# Mutating a minibinder against a Mycolicibacterium DUF3846 protein

The surface this binder covers is a mostly helical patch on a DUF3846 domain-containing protein from Mycolicibacterium. It presents phenylalanine, isoleucine, methionine and several alanines, along with an arginine, a histidine and a loop glycine. The binder, 83 residues long, lays four strands across it.

Target sequence: MRDRGPTTYRLYVVAPDVTDVVTHAAGLIVDRVMAGWRVSVALVDAHDAWALRILGADTVDLGPELDSECCALAVASELYAEEGLPVTGGTDVLVWGESSDPGVRHALSAAARAFKAHALAAVGAPASSVDGFEDFCAAAGVQYRARVAR

Starting binder sequence: SNGEIVGVLEFVLKSGRHVIVAIEKEGDSYRLKILVISPNGEANFYTLLVDYKKDIVKAENENIELSDEEIKEIVKRAKEALQ

Predicted complex (target, then binder):
Amino acid sequence: MRDRGPTTYRLYVVAPDVTDVVTHAAGLIVDRVMAGWRVSVALVDAHDAWALRILGADTVDLGPELDSECCALAVASELYAEEGLPVTGGTDVLVWGESSDPGVRHALSAAARAFKAHALAAVGAPASSVDGFEDFCAAAGVQYRARVAR
Amino acid sequence: SNGEIVGVLEFVLKSGRHVIVAIEKEGDSYRLKILVISPNGEANFYTLLVDYKKDIVKAENENIELSDEEIKEIVKRAKEALQ
């Protein structure tokens, strides 16, 4: 007898630090967790990573393990050009921090705004006003060369 | 408009599971947006609709994996946070 649940949708998030994730992608993370996704965050600098638990995300080491079961990737633009990121076919890629027209706008739920505000306070950032949107560039139709320096 | 967040709380259930609850006020009722984090890092999200005046608690998810004791604990902690 084999009991296997359905494949859990998975979002990987890759960023330089926790504050960058919370600032640019906390709402996306919470809304995906509320939609039943598993969200894992890989950080260059993992200080204050407990704030990611507020968003429902876990942390993982940056490395090859990111490509298993990956359905989507959200990544800081400064890291997206680095070798080794899982940008193979079938993976949707969202990039934040680009100066060009983002093309993809995530509208935060009310709960996502509340969790984001709480996470911002936890990392010592101003949380008096949380934007209702988070903006990304989609990699679909755009060729990115991923590169990991290390 | 609807869905004003009036509180956020964070605690560990007697079961050992970590929870973060956003309390959303909707008229005379509250919607508890509950993030449950297992020790292995797996997260599950649930919503409870609570009317404290009528003592009614309804799960909005079809397959809520919270025990009656866990639900009671969350609802009680949310009520205390509102005072």

At the start, binder Ile5 and Val8 on the first strand meet the target helix running through Ala110 and His118, and Ile20 and Ala22 on the second meet target Phe115. On the third and fourth, Lys33, Leu35, Ile37, Ala43 and Phe45 together cover target Met34, Arg53, Gly56 and Ala111.

Every structure and change in binding described here is predicted, not measured. Each mutation is made in, and compared with, the working design, meaning the best binder so far.

## Leu35 to Ser

Problem: Would Leu35 to Ser, on the third strand, be a gain or a loss for binding to the target?

Solution: A large predicted gain. Leucine rests against target Gly56, whereas serine hydrogen-bonds to the backbone of target Arg53 and Ile54 and touches Ile54 and Phe115. Binder Lys33 also gains contact with target Phe115, and binder Ala43 with target Arg53. A small hydroxyl side chain probably satisfies the backbone while letting the strands settle closer. Ser35 enters the working design.

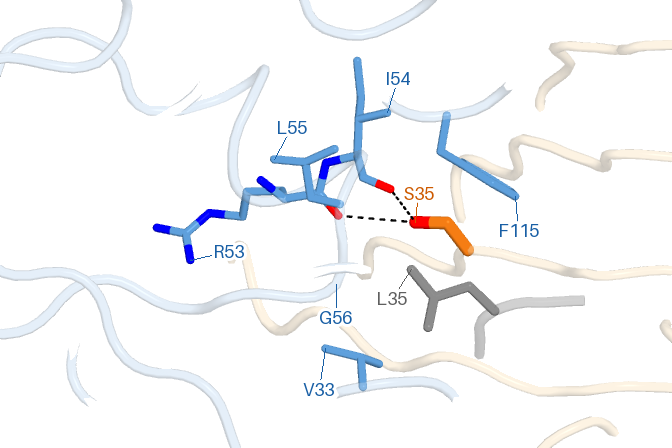
Leu35 to Ser beside target Arg53, Ile54, Gly56 and Phe115, with the old side chain gray, the new one orange and target residues blue. Only one of the repeated predictions is pictured each time, with dashes for its possible hydrogen bonds; only those that persist from model to model count as bonds in the text.

## Ser35 to Trp

Problem: I'd welcome your opinion on whether Ser35 to Trp pushes the binder's affinity up or down.

Solution: Far down, by prediction. Tryptophan removes the hydroxyl next to the backbone of target Arg53 and Ile54, and no reliable bound arrangement emerges. Like leucine, it is probably too bulky here. Ser35 stays.

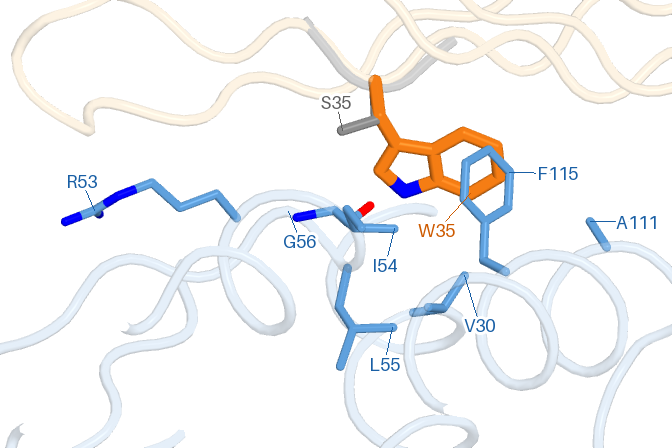
Ser35 to Trp, laid onto the earlier pose, near target Arg53, Ile54 and Phe115.

## Ala22 to Thr

Problem: Is Ala22 to Thr, on the second strand, harmful or helpful to the complex?

Solution: Very harmful, as modelled. Alanine's methyl group lies against target Phe115, and with threonine the binder's placement becomes uncertain. A larger side chain may not fit beside that ring, so Ala22 is kept.

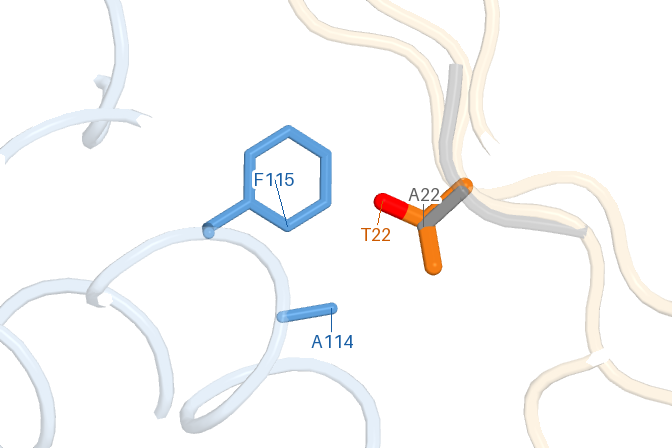
Ala22 to Thr, laid onto the earlier pose, near target Ala114 and Phe115.

## Glu42 to Arg

Problem: Would Glu42 to Arg, on the fourth strand, be a gain or a loss for binding?

Solution: A predicted loss. Glutamate has no lasting contact with the target. Arginine forms a salt bridge with target Asp58 but also approaches target Arg38, and that repulsion may outweigh the new pairing. Glu42 remains.

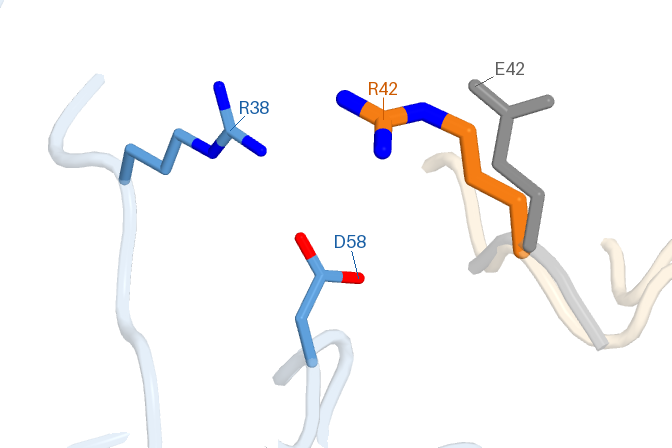
Glu42 to Arg with target Arg38 and Asp58.

## Phe45 to His

Problem: Does Phe45 to His, on the fourth strand, push affinity up or down?

Solution: Sharply down, in the prediction. Phenylalanine covers a hydrophobic cluster of target Val30, Val33, Met34 and Phe115. The histidine design has no dependable docking position, plausibly because a smaller, more polar ring serves this cluster poorly. Phe45 stays.

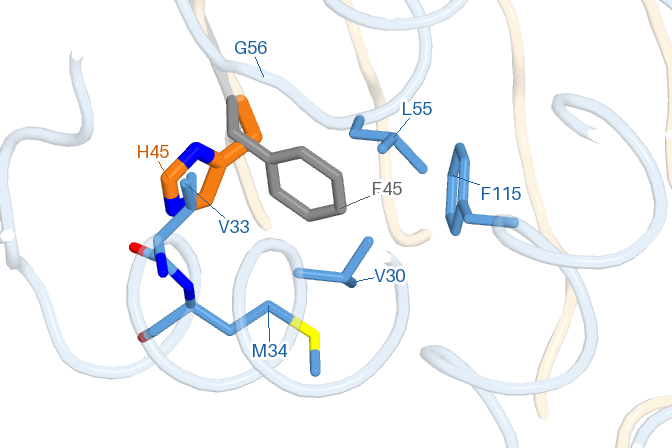
Phe45 to His, laid onto the earlier pose, near target Val30, Val33, Met34 and Phe115.

## Ile37 to Glu

Problem: Is Ile37 to Glu, on the third strand, harmful or helpful to the complex?

Solution: It is predicted to be very harmful. Isoleucine nestles against target Trp50, Arg53 and Ile54. Glutamate could in principle pair with the arginine, but no convincing complex results, suggesting that this spot needs nonpolar packing. Ile37 is retained.

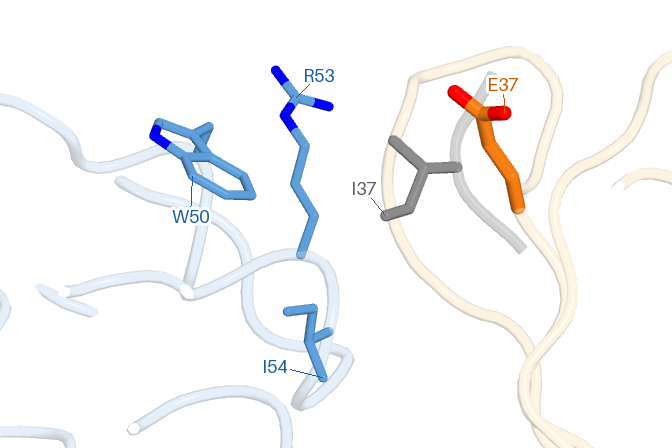
Ile37 to Glu with target Trp50, Arg53 and Ile54.

## Ala43 to Glu

Problem: Would Ala43 to Glu, on the fourth strand, be a gain or a loss for binding?

Solution: A large computed loss. Alanine sits against target Arg53 and Gly56, and the glutamate design cannot be placed with confidence. Contact with glycine means a close approach to backbone, which probably leaves little room. Ala43 stays.

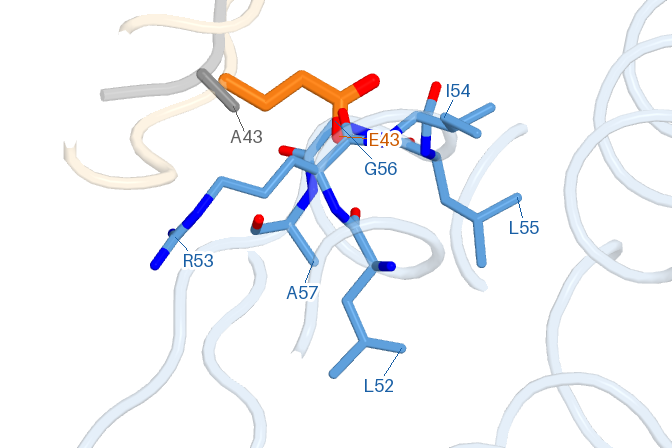
Ala43 to Glu, laid onto the earlier pose, near target Arg53 and Gly56.

## His18 to Arg

Problem: In your opinion, does His18 to Arg, on the second strand, move affinity up or down?

Solution: Predicted affinity goes far down. Histidine leans on target Trp50, while arginine leaves the binding geometry unresolved. A compact ring may suit the tryptophan better than a long, charged chain. His18 is kept.

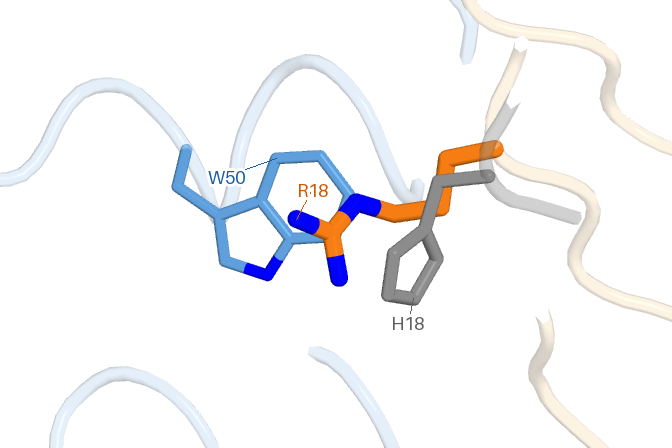
His18 to Arg with target Trp50.

## Ala43 to Gln

Problem: Is Ala43 to Gln harmful or helpful to the complex with the target?

Solution: Very harmful, by prediction. Glutamine keeps alanine's contact with target Gly56 but loses the one with Arg53. Since it is neutral and fares badly too, size seems a likelier obstacle than charge alone. Ala43 remains.

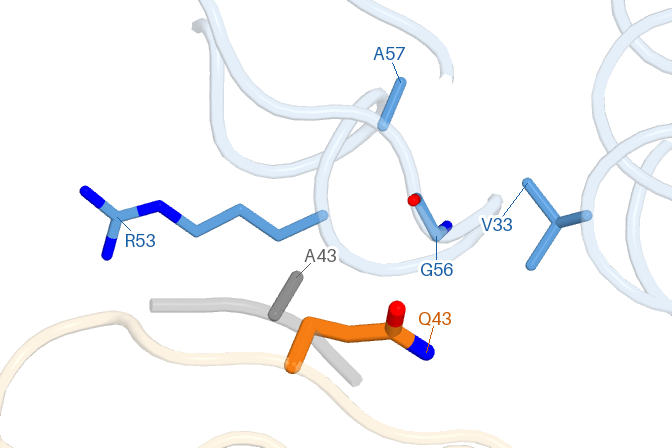
Ala43 to Gln with target Arg53, Gly56 and Ala57.

## Ile37 to Val

Problem: Would Ile37 to Val be a gain or a loss for binding?

Solution: A large predicted loss. Valine still meets target Trp50 and Arg53 but no longer reaches Ile54. Binder Lys33 picks up target Ala111, which apparently does not compensate. Isoleucine's extra carbon seems to matter, and Ile37 stays.

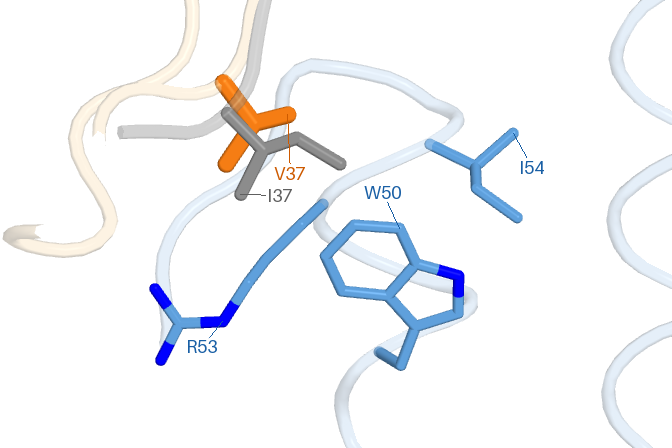
Ile37 to Val with target Trp50, Arg53 and Ile54.

## Ile37 to Leu

Problem: I'd welcome your view on whether Ile37 to Leu pushes affinity up or down.

Solution: Steeply down, as computed. Leucine matches isoleucine in size but branches farther from the backbone, and it yields no trustworthy bound structure. The fit against target Trp50, Arg53 and Ile54 appears to depend on shape as well as hydrophobicity. Ile37 is kept.

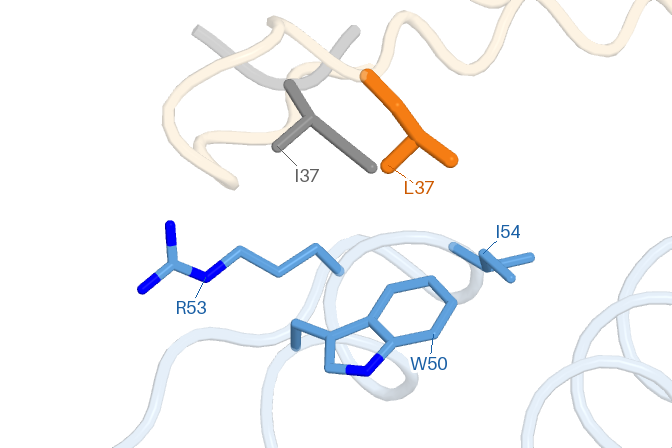
Ile37 to Leu with target Trp50, Arg53 and Ile54.

## Gly41 to Lys

Problem: Is Gly41 to Lys, on the fourth strand, harmful or helpful to the complex?

Solution: Harmful, in the prediction. Both residues make a backbone hydrogen bond to target Arg53, so the contacts do not explain the decline. Gly41 remains.

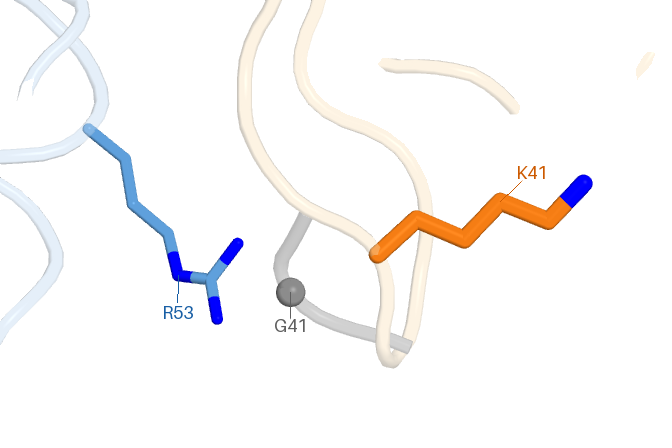
Gly41 to Lys with target Arg53.

## Ser38 to Asp

Problem: Would Ser38 to Asp, on the third strand, be a gain or a loss for binding?

Solution: Neither one, as predicted binding is about the same. Neither side chain engages the target consistently, which probably explains why the added charge matters little. The working design keeps Ser38.

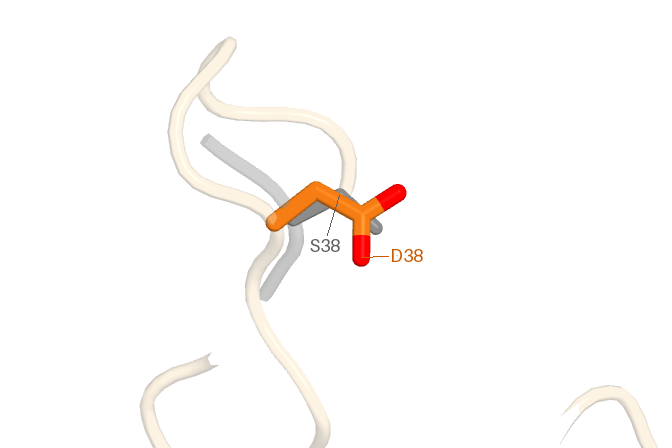
Ser38 to Asp, with no target residue near enough to be drawn.

## Ala43 to Arg

Problem: Does Ala43 to Arg send the binder's affinity up or down?

Solution: Far down, as modelled. Alanine's fit against target Arg53 and Gly56 gives way to an uncertain placement. Acidic, neutral and basic replacements all do badly, which points to limited space. Ala43 stays.

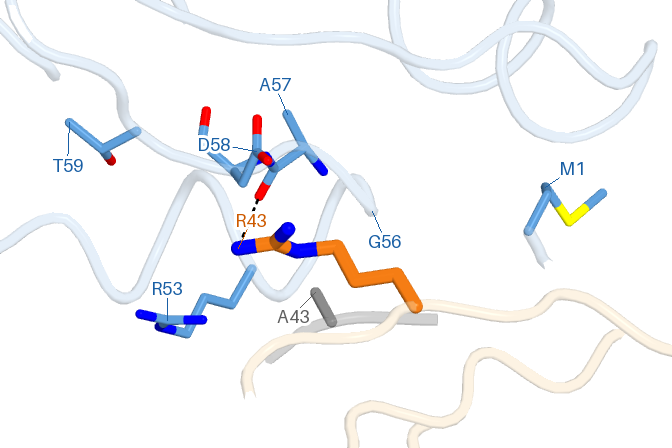
Ala43 to Arg with target Arg53, Gly56 and Asp58.

## Ala22 to Phe

Problem: Is Ala22 to Phe harmful or helpful to the complex?

Solution: Very harmful, by prediction. A second ring might seem a natural partner for target Phe115, but no well-defined complex emerges. As with threonine, the space that alanine fills seems too small for more. Ala22 is retained.

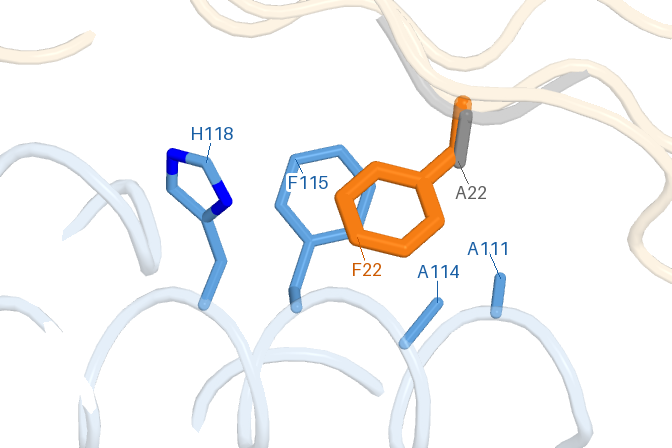
Ala22 to Phe, laid onto the earlier pose, near target Ala114, Phe115 and His118.

## Lys33 to Val

Problem: Would Lys33 to Val, on the third strand, be a gain or a loss for binding?

Solution: A predicted gain. Lysine touches target Met34 and Phe115, and valine keeps both while adding Ala111. Binder Phe45 gains target Leu55 and Gly56, although binder Ile5 loses target Ala111. A compact, strand-favoring hydrophobic residue probably suits this nonpolar patch better than a flexible, charged one. Val33 joins Ser35 in the working design.

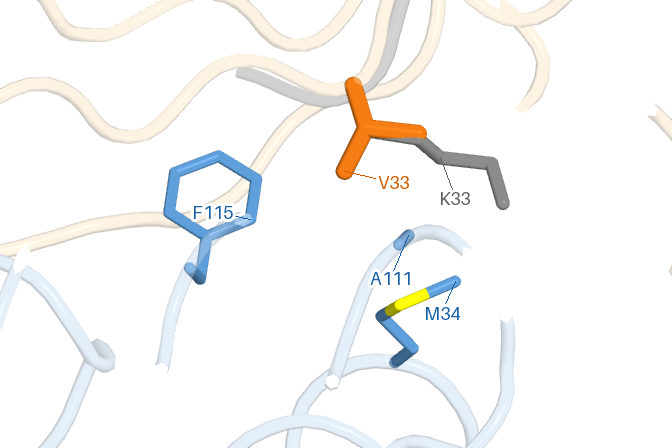
Lys33 to Val with target Met34, Ala111 and Phe115.

## Ile5 to Arg

Problem: Would you expect Ile5 to Arg, on the first strand, to push affinity up or down?

Solution: Sharply down, in the prediction. Isoleucine lies across target Ala110 and Ala114, and with arginine the binder finds no reliable position. These alanine side chains offer a charge no partner, which may explain the drop. Ile5 stays.

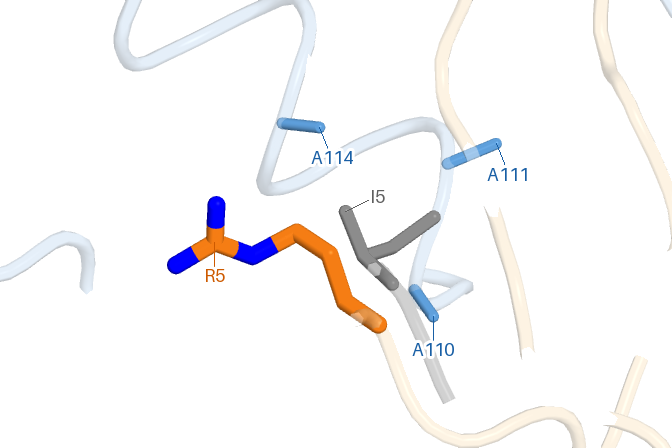
Ile5 to Arg with target Ala110, Ala111 and Ala114.

## The resulting design

The best design carries Leu35 to Ser and Lys33 to Val. It is predicted to bind far better than the starting binder, and its interface is modelled with confidence.

Final binder sequence: SNGEIVGVLEFVLKSGRHVIVAIEKEGDSYRLVISVISPNGEANFYTLLVDYKKDIVKAENENIELSDEEIKEIVKRAKEALQ

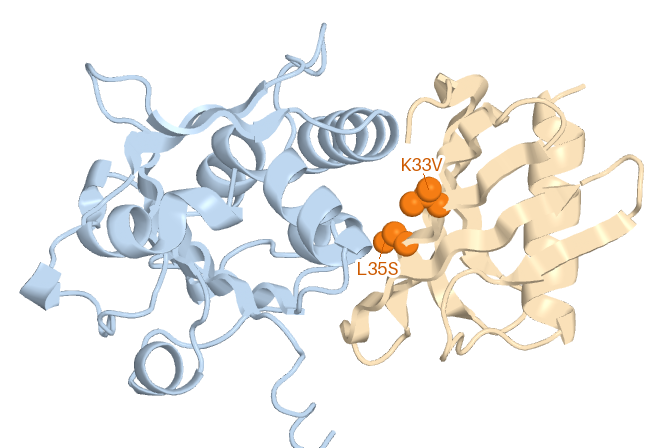
The whole final complex, with the target pale blue, the binder pale orange and the mutated binder side chains Val33 and Ser35 as orange spheres.

## What this target wants from a binder

The predictions favor close nonpolar packing around target Phe115, supplied by binder Ile20, Ala22, Val33 and Phe45. Position 33 does better with valine than lysine, and position 45 with phenylalanine than histidine. Binder Ile5 extends the hydrophobic cover over target Ala110 and Ala114.

Near target Trp50, Arg53 and Ile54, the predictions favor a small hydrogen-bonding serine at binder position 35, the particular shape of isoleucine at 37, histidine at 18 and glycine at 41. Binder Glu10 hydrogen-bonds to target His118, though neither it nor binder Ile20 is tested by mutation.

The changes to avoid, by these predictions, are added bulk at binder positions 22, 35 and 43, charged replacements at 5, 18 and 37, and arginine at 42, where a salt bridge comes with a like-charged neighbor.